A minibinder against a Xanthocytophaga periplasmic protein

The target was a Xanthocytophaga protein annotated as a P pilus assembly/Cpx signaling pathway periplasmic inhibitor/zinc-resistance associated protein, possibly one domain of it. The site spanned its helices and a loop toward the N terminus.

Target sequence: MKKVILNILMGLMVIGVSMAQQRMPRTPEQRAEMQTKRLTKEITLTADQQTQVKNILLSRAIKVDSLRADQTMDKSQRMQQLKAIKDEGDVSIQKVLSPEQYKKYLDLQEEQMDKVQQRRQSRQ

Starting binder, 89 residues: EIESYEFRAPYYYIEIRQIDDGEYRVRITFLDEDDNDEEKRYELYLDEDDAPFFIDELEDYRDGEYDPEELEEIINLYIWFFGGEEFED

Predicted complex (target, then binder):
């Protein structure tokens, strides 16, 4: 039966994905772990908050990777979906954080990407 | 099939290079017009499905489809989603 051969190929694909993770810089799990460690440092997350935030960021990373599997999506739809995934993740994180922590979370996003704009403003 | 791609805009220099089959290294340098010290530089990695989409977004900016604020949003989304890390030479 040729379906046994197909299952072996799928098994090899799974092994290949694991080997690709060793050659690729980051898996979804590694990305979520790195971002959780950064937020823990910058926002002072509790252990319980760290667990919840990591799960949210892992789910977000998996959704982003799933967009690459959808060959029917055009460029405009892909960008719209990326923005929606970010917004959904931010809403989920807001539910875990205190209002003060969430403000810091938003400030980190702005600070990271706002240095060029700050220099422009200071020069004018 | 892209082995190397460069993109320059007033506040960004972006290099995308294929470093293995299906693996693309993206380096983003935030440029400063005043010859000050370099702004932050980020490195992230895309696969053969994601790299063409990112390049298409950058080309759309060059073609006038996006303004500078929209380009910044696109760059930020990719850094956030693909675990972009600050690095130094």
């Amino acid at each position: 039966m040729k379906k046994v051969i197909l299952n072996i190929l799928m098994g090899l694909m799974v092994i290949g994905v694991s080997m690709a993770q060793q050659r690729m810089p980051r898996t979804p799990e590694q990305r979520a772990e790195m971002q959780t460690k950064r937020l823990t440092k910058e926002i002072t997350l509790t252990a319980d908050q760290q667990t919840q935030v990591k799960n949210i960021l892992l789910s977000r990373a998996i959704k982003v990777d799933s967009l690459r599997a959808d060959q029917t999506m055009d460029k405009s739809q892909r960008m719209q979906q990326l923005k929606a995934i970010k917004d959904e993740g931010d809403v989920s994180i807001q539910k875990v954080l205190s209002p003060e922590q969430y403000k810091k979370y938003l400030d980190l996003q702005e600070e990271q990407m706002d240095k060029v704009q700050q220099r422009r403003q200071s020069r004018q | 099939e892209i082995e190397s791609y460069e993109f320059r805009a007033p506040y960004y220099y972006i290099e995308i290079r294929q470093i293995d089959d299906g693996e693309y290294r993206v380096r983003i340098t935030f440029l400063d017009e005043d010859d000050n010290d370099e702004e932050k530089r980020y490195e992230l990695y895309l696969d053969e499905d994601d790299a063409p989409f990112f390049i298409d977004e950058l080309e759309d900016y060059r073609d006038g489809e996006y303004d500078p604020e929209e380009l910044e949003e696109i760059i930020n989304l990719y850094i956030w989603f693909f675990g972009g890390e600050e690095f130094e030479d």

Every structure and binding outcome here was computed, and none was measured. Each round was compared with the parent, the best design up to that point. The starting binder could not be placed reliably on the target.

With E72Q, in the binder's second helix, predicted binding improved. The model settled into a pose, with the glutamine against target Q117. Removing a negative charge may have suited a stretch that includes target D114. E72Q was carried forward.

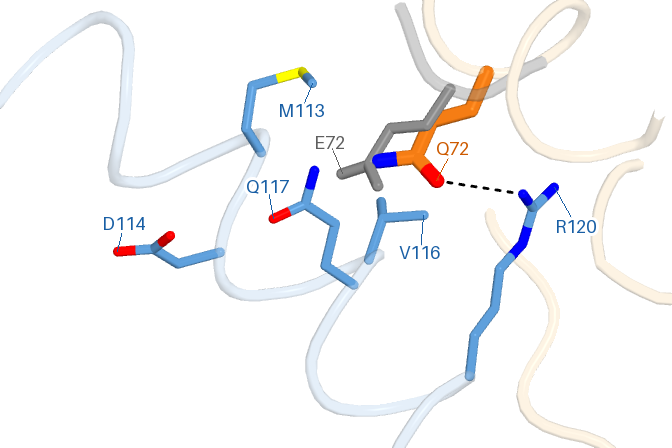
E72Q near target M113, D114, V116 and Q117, with the old side chain gray, the new one orange and target residues blue. These views use one predicted model apiece and draw its polar contacts as dashes; the discussion ignores those that don't recur across predictions.

The call for F81L, in the same helix, was a large rise in predicted binding. Leucine kept the phenylalanine's packing against target R60, V64, L82 and K86, while contacts with I85 and Q35 went. The smaller, branched side chain probably fitted this partly hydrophobic patch better. The binder's first helix also engaged, with D50 forming a salt bridge to target R78, and F53 and E57 reaching target K75 and M79. F81L joined the parent.

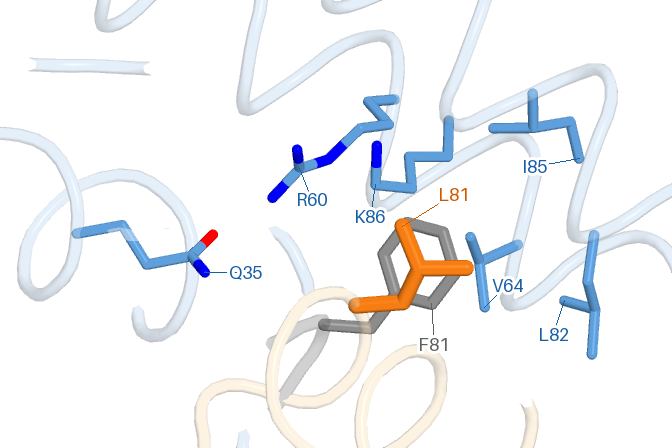
F81L among target R60, V64, L82 and K86.

When D50N was made, the binder was predicted to bind worse. The aspartate had formed salt bridges with target R68 and R78, whereas asparagine kept only a hydrogen bond to R78. Pairing with the arginines apparently outweighed any repulsion from nearby target D65.

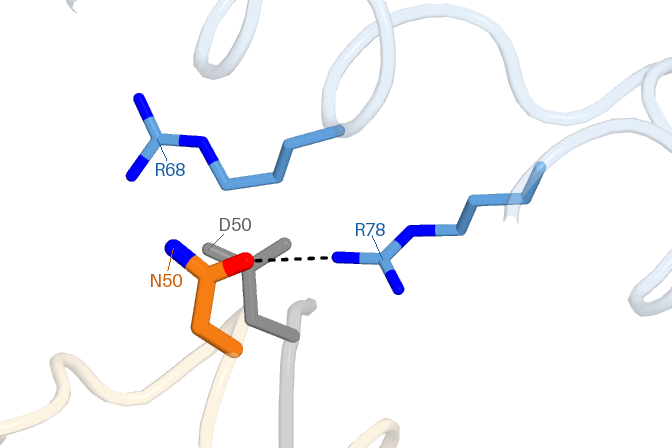
D50N beside target R68 and R78.

Under Y11L, in a binder loop, the modelled interface became weaker. Tyrosine had rested on target V116 and R120 and hydrogen-bonded to the latter. Leucine, shorter and without a polar tip, made no lasting contact.

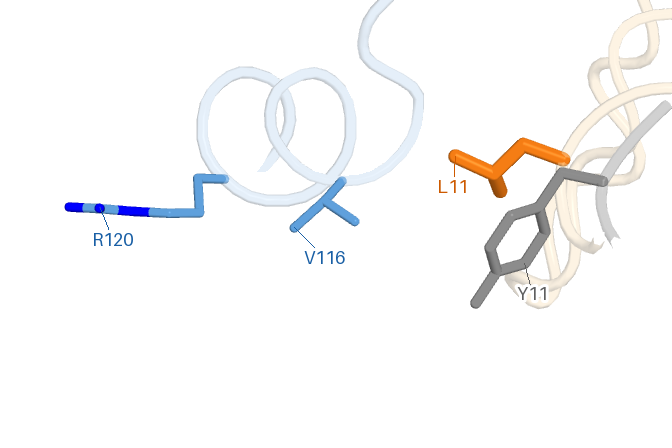
Y11L near target V116 and R120.

Y78G+G83L sharply impaired predicted binding, leaving no reliable pose. Binder Y78 had hydrogen-bonded to target R78 and lain against L82, while the backbone of loop residue G83 had bonded to target R26. Glycine removes a side chain and loosens a helix, and leucine restricts a loop, so either could have been responsible.

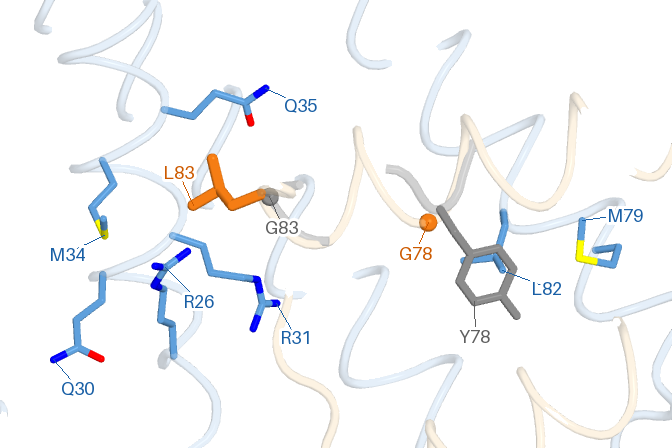
Y78G+G83L with target R26, Q35, M79 and L82.

With Y11E+F53W, predicted binding stayed about the same. Glutamate kept the contact with target V116 but lost R120. Tryptophan, in the first helix, covered target K75 and R78 as phenylalanine had and added D74, while binder D56 paired with K75. Gains and losses may have cancelled, and neither replacement was kept.

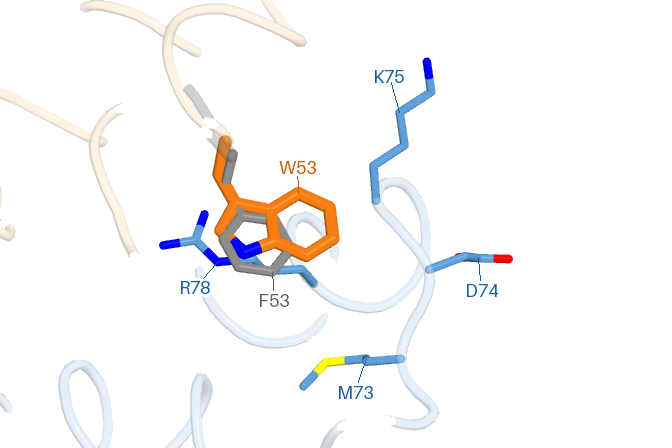
F53W against target D74, K75 and R78.

The call for E73H+L81F, both in the second helix, was a steep fall in predicted binding, with no dependable pose. Binder E73 had only grazed target M113, whereas L81 had sat in the patch around target V64 and L82. The earlier result at 81 made phenylalanine the likelier culprit, though histidine could have contributed.

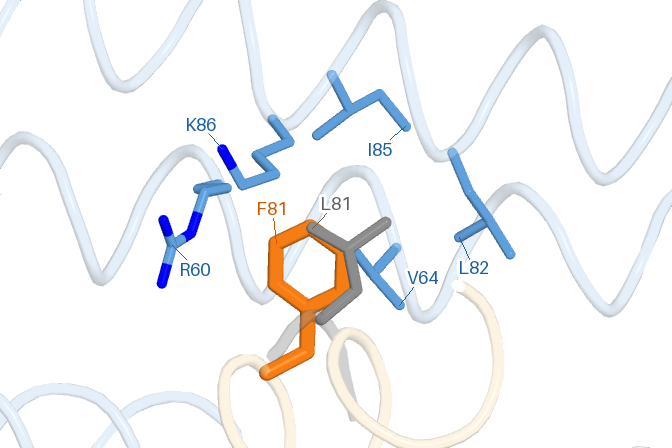
L81F among target R60, V64, L82 and K86.

When E23L was made in the third strand, the binder was predicted to bind worse. Glutamate had lain against target P25, and leucine lay against R26 instead. Binder D32 and Y45 actually gained contacts, so the contacts did not explain the decline.

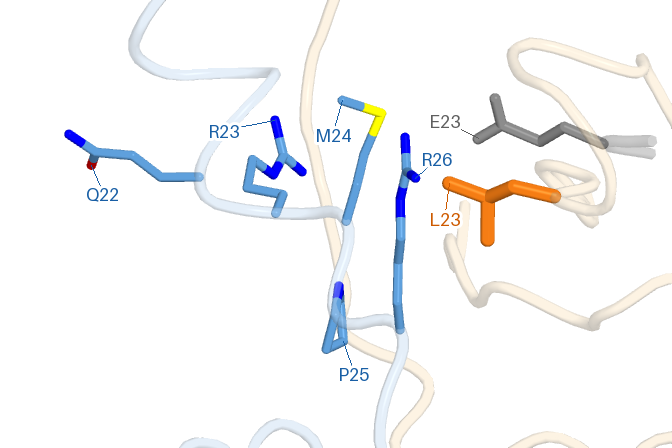
E23L beside target M24, P25 and R26.

Under E39Y+L81P, the modelled interface became far weaker and the pose was lost. The first replacement removed a salt bridge from the fourth strand to target R119. The second swapped a well-packed leucine for proline, which tends to disrupt helices. Their effects could not be separated.

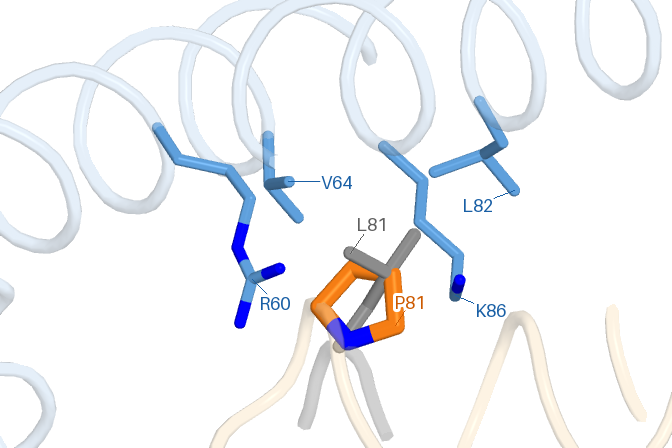
L81P with target R60, V64, L82 and K86.

K40V, in the fourth strand, did not appreciably move predicted binding. Valine still touched target K115 without the lysine's like charge, and binder E86 gained a salt bridge to K115. That repulsion seemed to have cost little, and the parent kept K40.

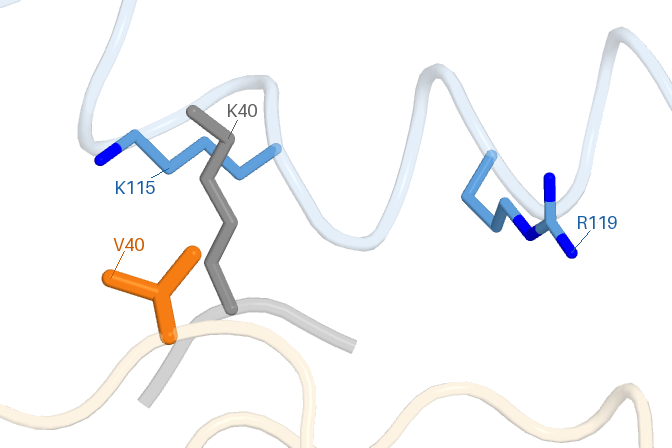
K40V near target K115 and R119.

With D47W+D56Y, predicted binding improved. In the fourth strand, tryptophan traded the aspartate's salt bridge to target R68 for packing against it. In the first helix, tyrosine lay against target K75, which the aspartate had hardly reached, and binder E57 gained a salt bridge to that lysine. Aromatic rings suit the long stems and positive tips of arginine and lysine, a plausible reason for the gain, though neither replacement could be credited alone. Both entered the parent.

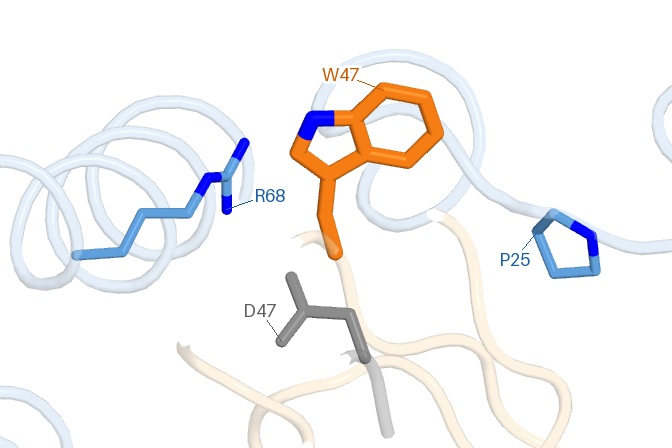
D47W with target P25 and R68.

The call for E23L on this new parent was a drop in predicted binding. Here glutamate had a salt bridge to target R26, and leucine merely touched P25. Binder E43 lost target M24, and binder E85 lost target P25 and R38. The salt bridge could not account for the earlier decline, so glutamate may more generally have helped to position this basic target loop.

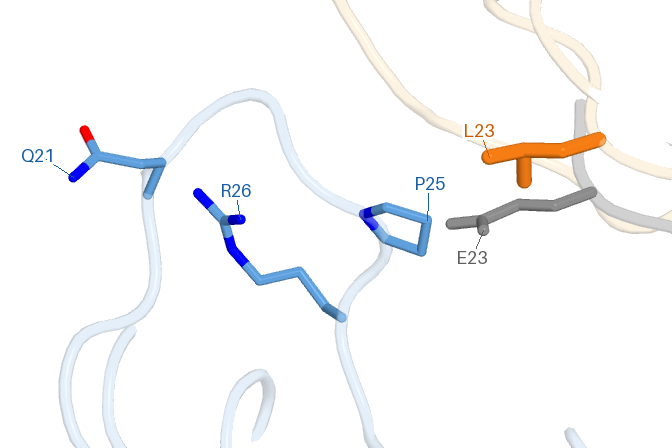
E23L near target Q21, P25 and R26.

When Y11L+W47D was made, the binder was predicted to bind far worse. Tyrosine had only brushed target R119 and R120, and leucine settled on V116. Aspartate restored the salt bridge to target R68, but the pose shifted, and binder E43 and E85 lost their contacts with target M24, P25 and R38. Both replacements may have contributed.

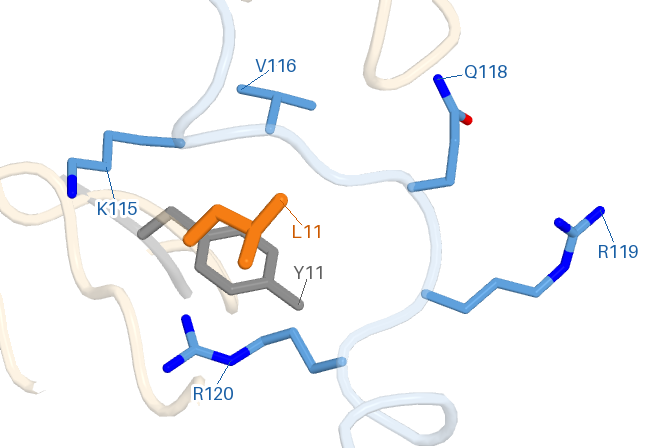
Y11L near target V116, R119 and R120.

Under E70D, in the second helix, the modelled interface became neither stronger nor weaker. Neither acid made a persistent target contact, which probably explained the indifference. The parent was unchanged.

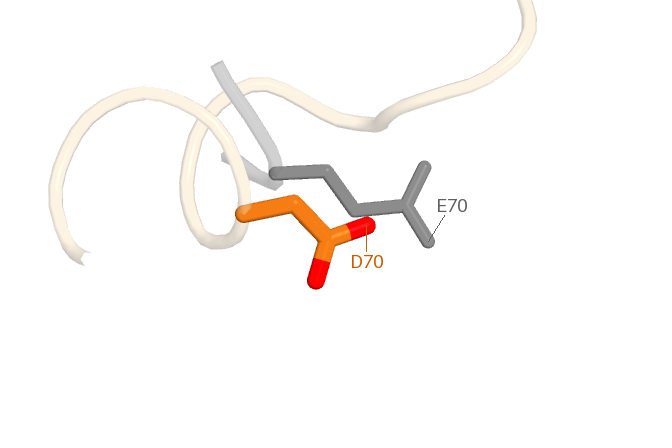
E70D, with no target residue close enough to be drawn.

I74W, also in the second helix, greatly impaired predicted binding. Both side chains touched target M79, but with tryptophan the salt bridges from binder E23 to target R26 and from binder E57 to target K75 disappeared, despite new packing on K75 and K83. The bulky ring probably pushed the surfaces out of register.

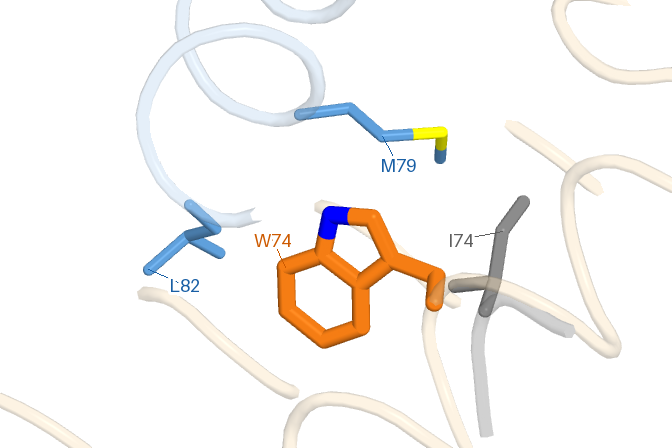
I74W beside target M79 and L82.

With W47D+Q72E, predicted binding weakened greatly. Aspartate again paired with target R68. Glutamine had hydrogen-bonded to the backbone of target M113 and touched V116, whereas glutamate only rested against M113. Its carboxylate cannot donate a hydrogen bond as the amide can, which may explain part of the loss, although W47D shared the suspicion.

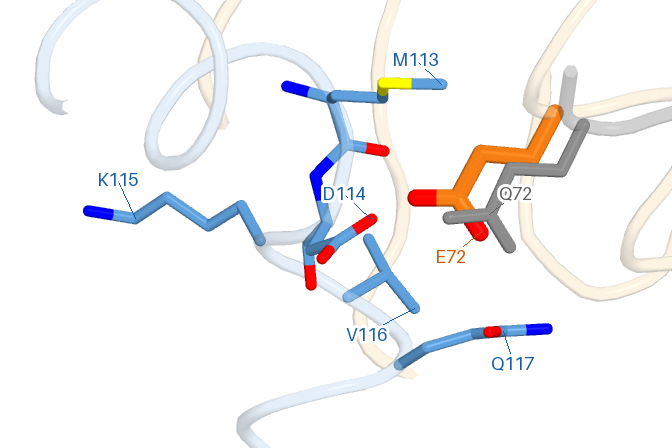
Q72E near target M113, D114 and V116.

The best design overall carried D47W+D56Y+E72Q+F81L. Its predicted binding was far better than the start's, and its interface was modelled with confidence.

Final sequence: EIESYEFRAPYYYIEIRQIDDGEYRVRITFLDEDDNDEEKRYELYLWEDDAPFFIYELEDYRDGEYDPEELQEIINLYIWLFGGEEFED

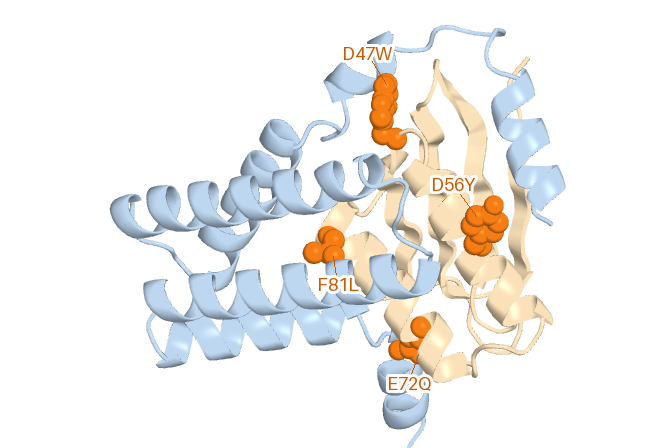
The whole final complex, with the target pale blue, the binder pale orange and the side chains that differ from the start as orange spheres.

The predictions favored a binder whose second helix supplied well-sized hydrophobic side chains: leucine at 81 against target V64 and L82, and isoleucine at 74 against target M79. Binder L77, Y78, W80 and F82 extended that face, though none was tested alone. Position 72 did better with a neutral amide beside target M113.

Around that core, the predictions favored acids at binder 50, between target R68 and R78, and at 23, by target R26. They also favored aromatics at 47 and 56, as a pair, against target R68 and K75, and tyrosine over leucine at 11. Positions 40 and 70 tolerated the replacements tried. They argued against extra bulk at 74 or 81, stripping the charge from 23 or 50, and, less cleanly, glycine or proline in the second helix. Basic as this surface was, an acid was not always the preferred partner.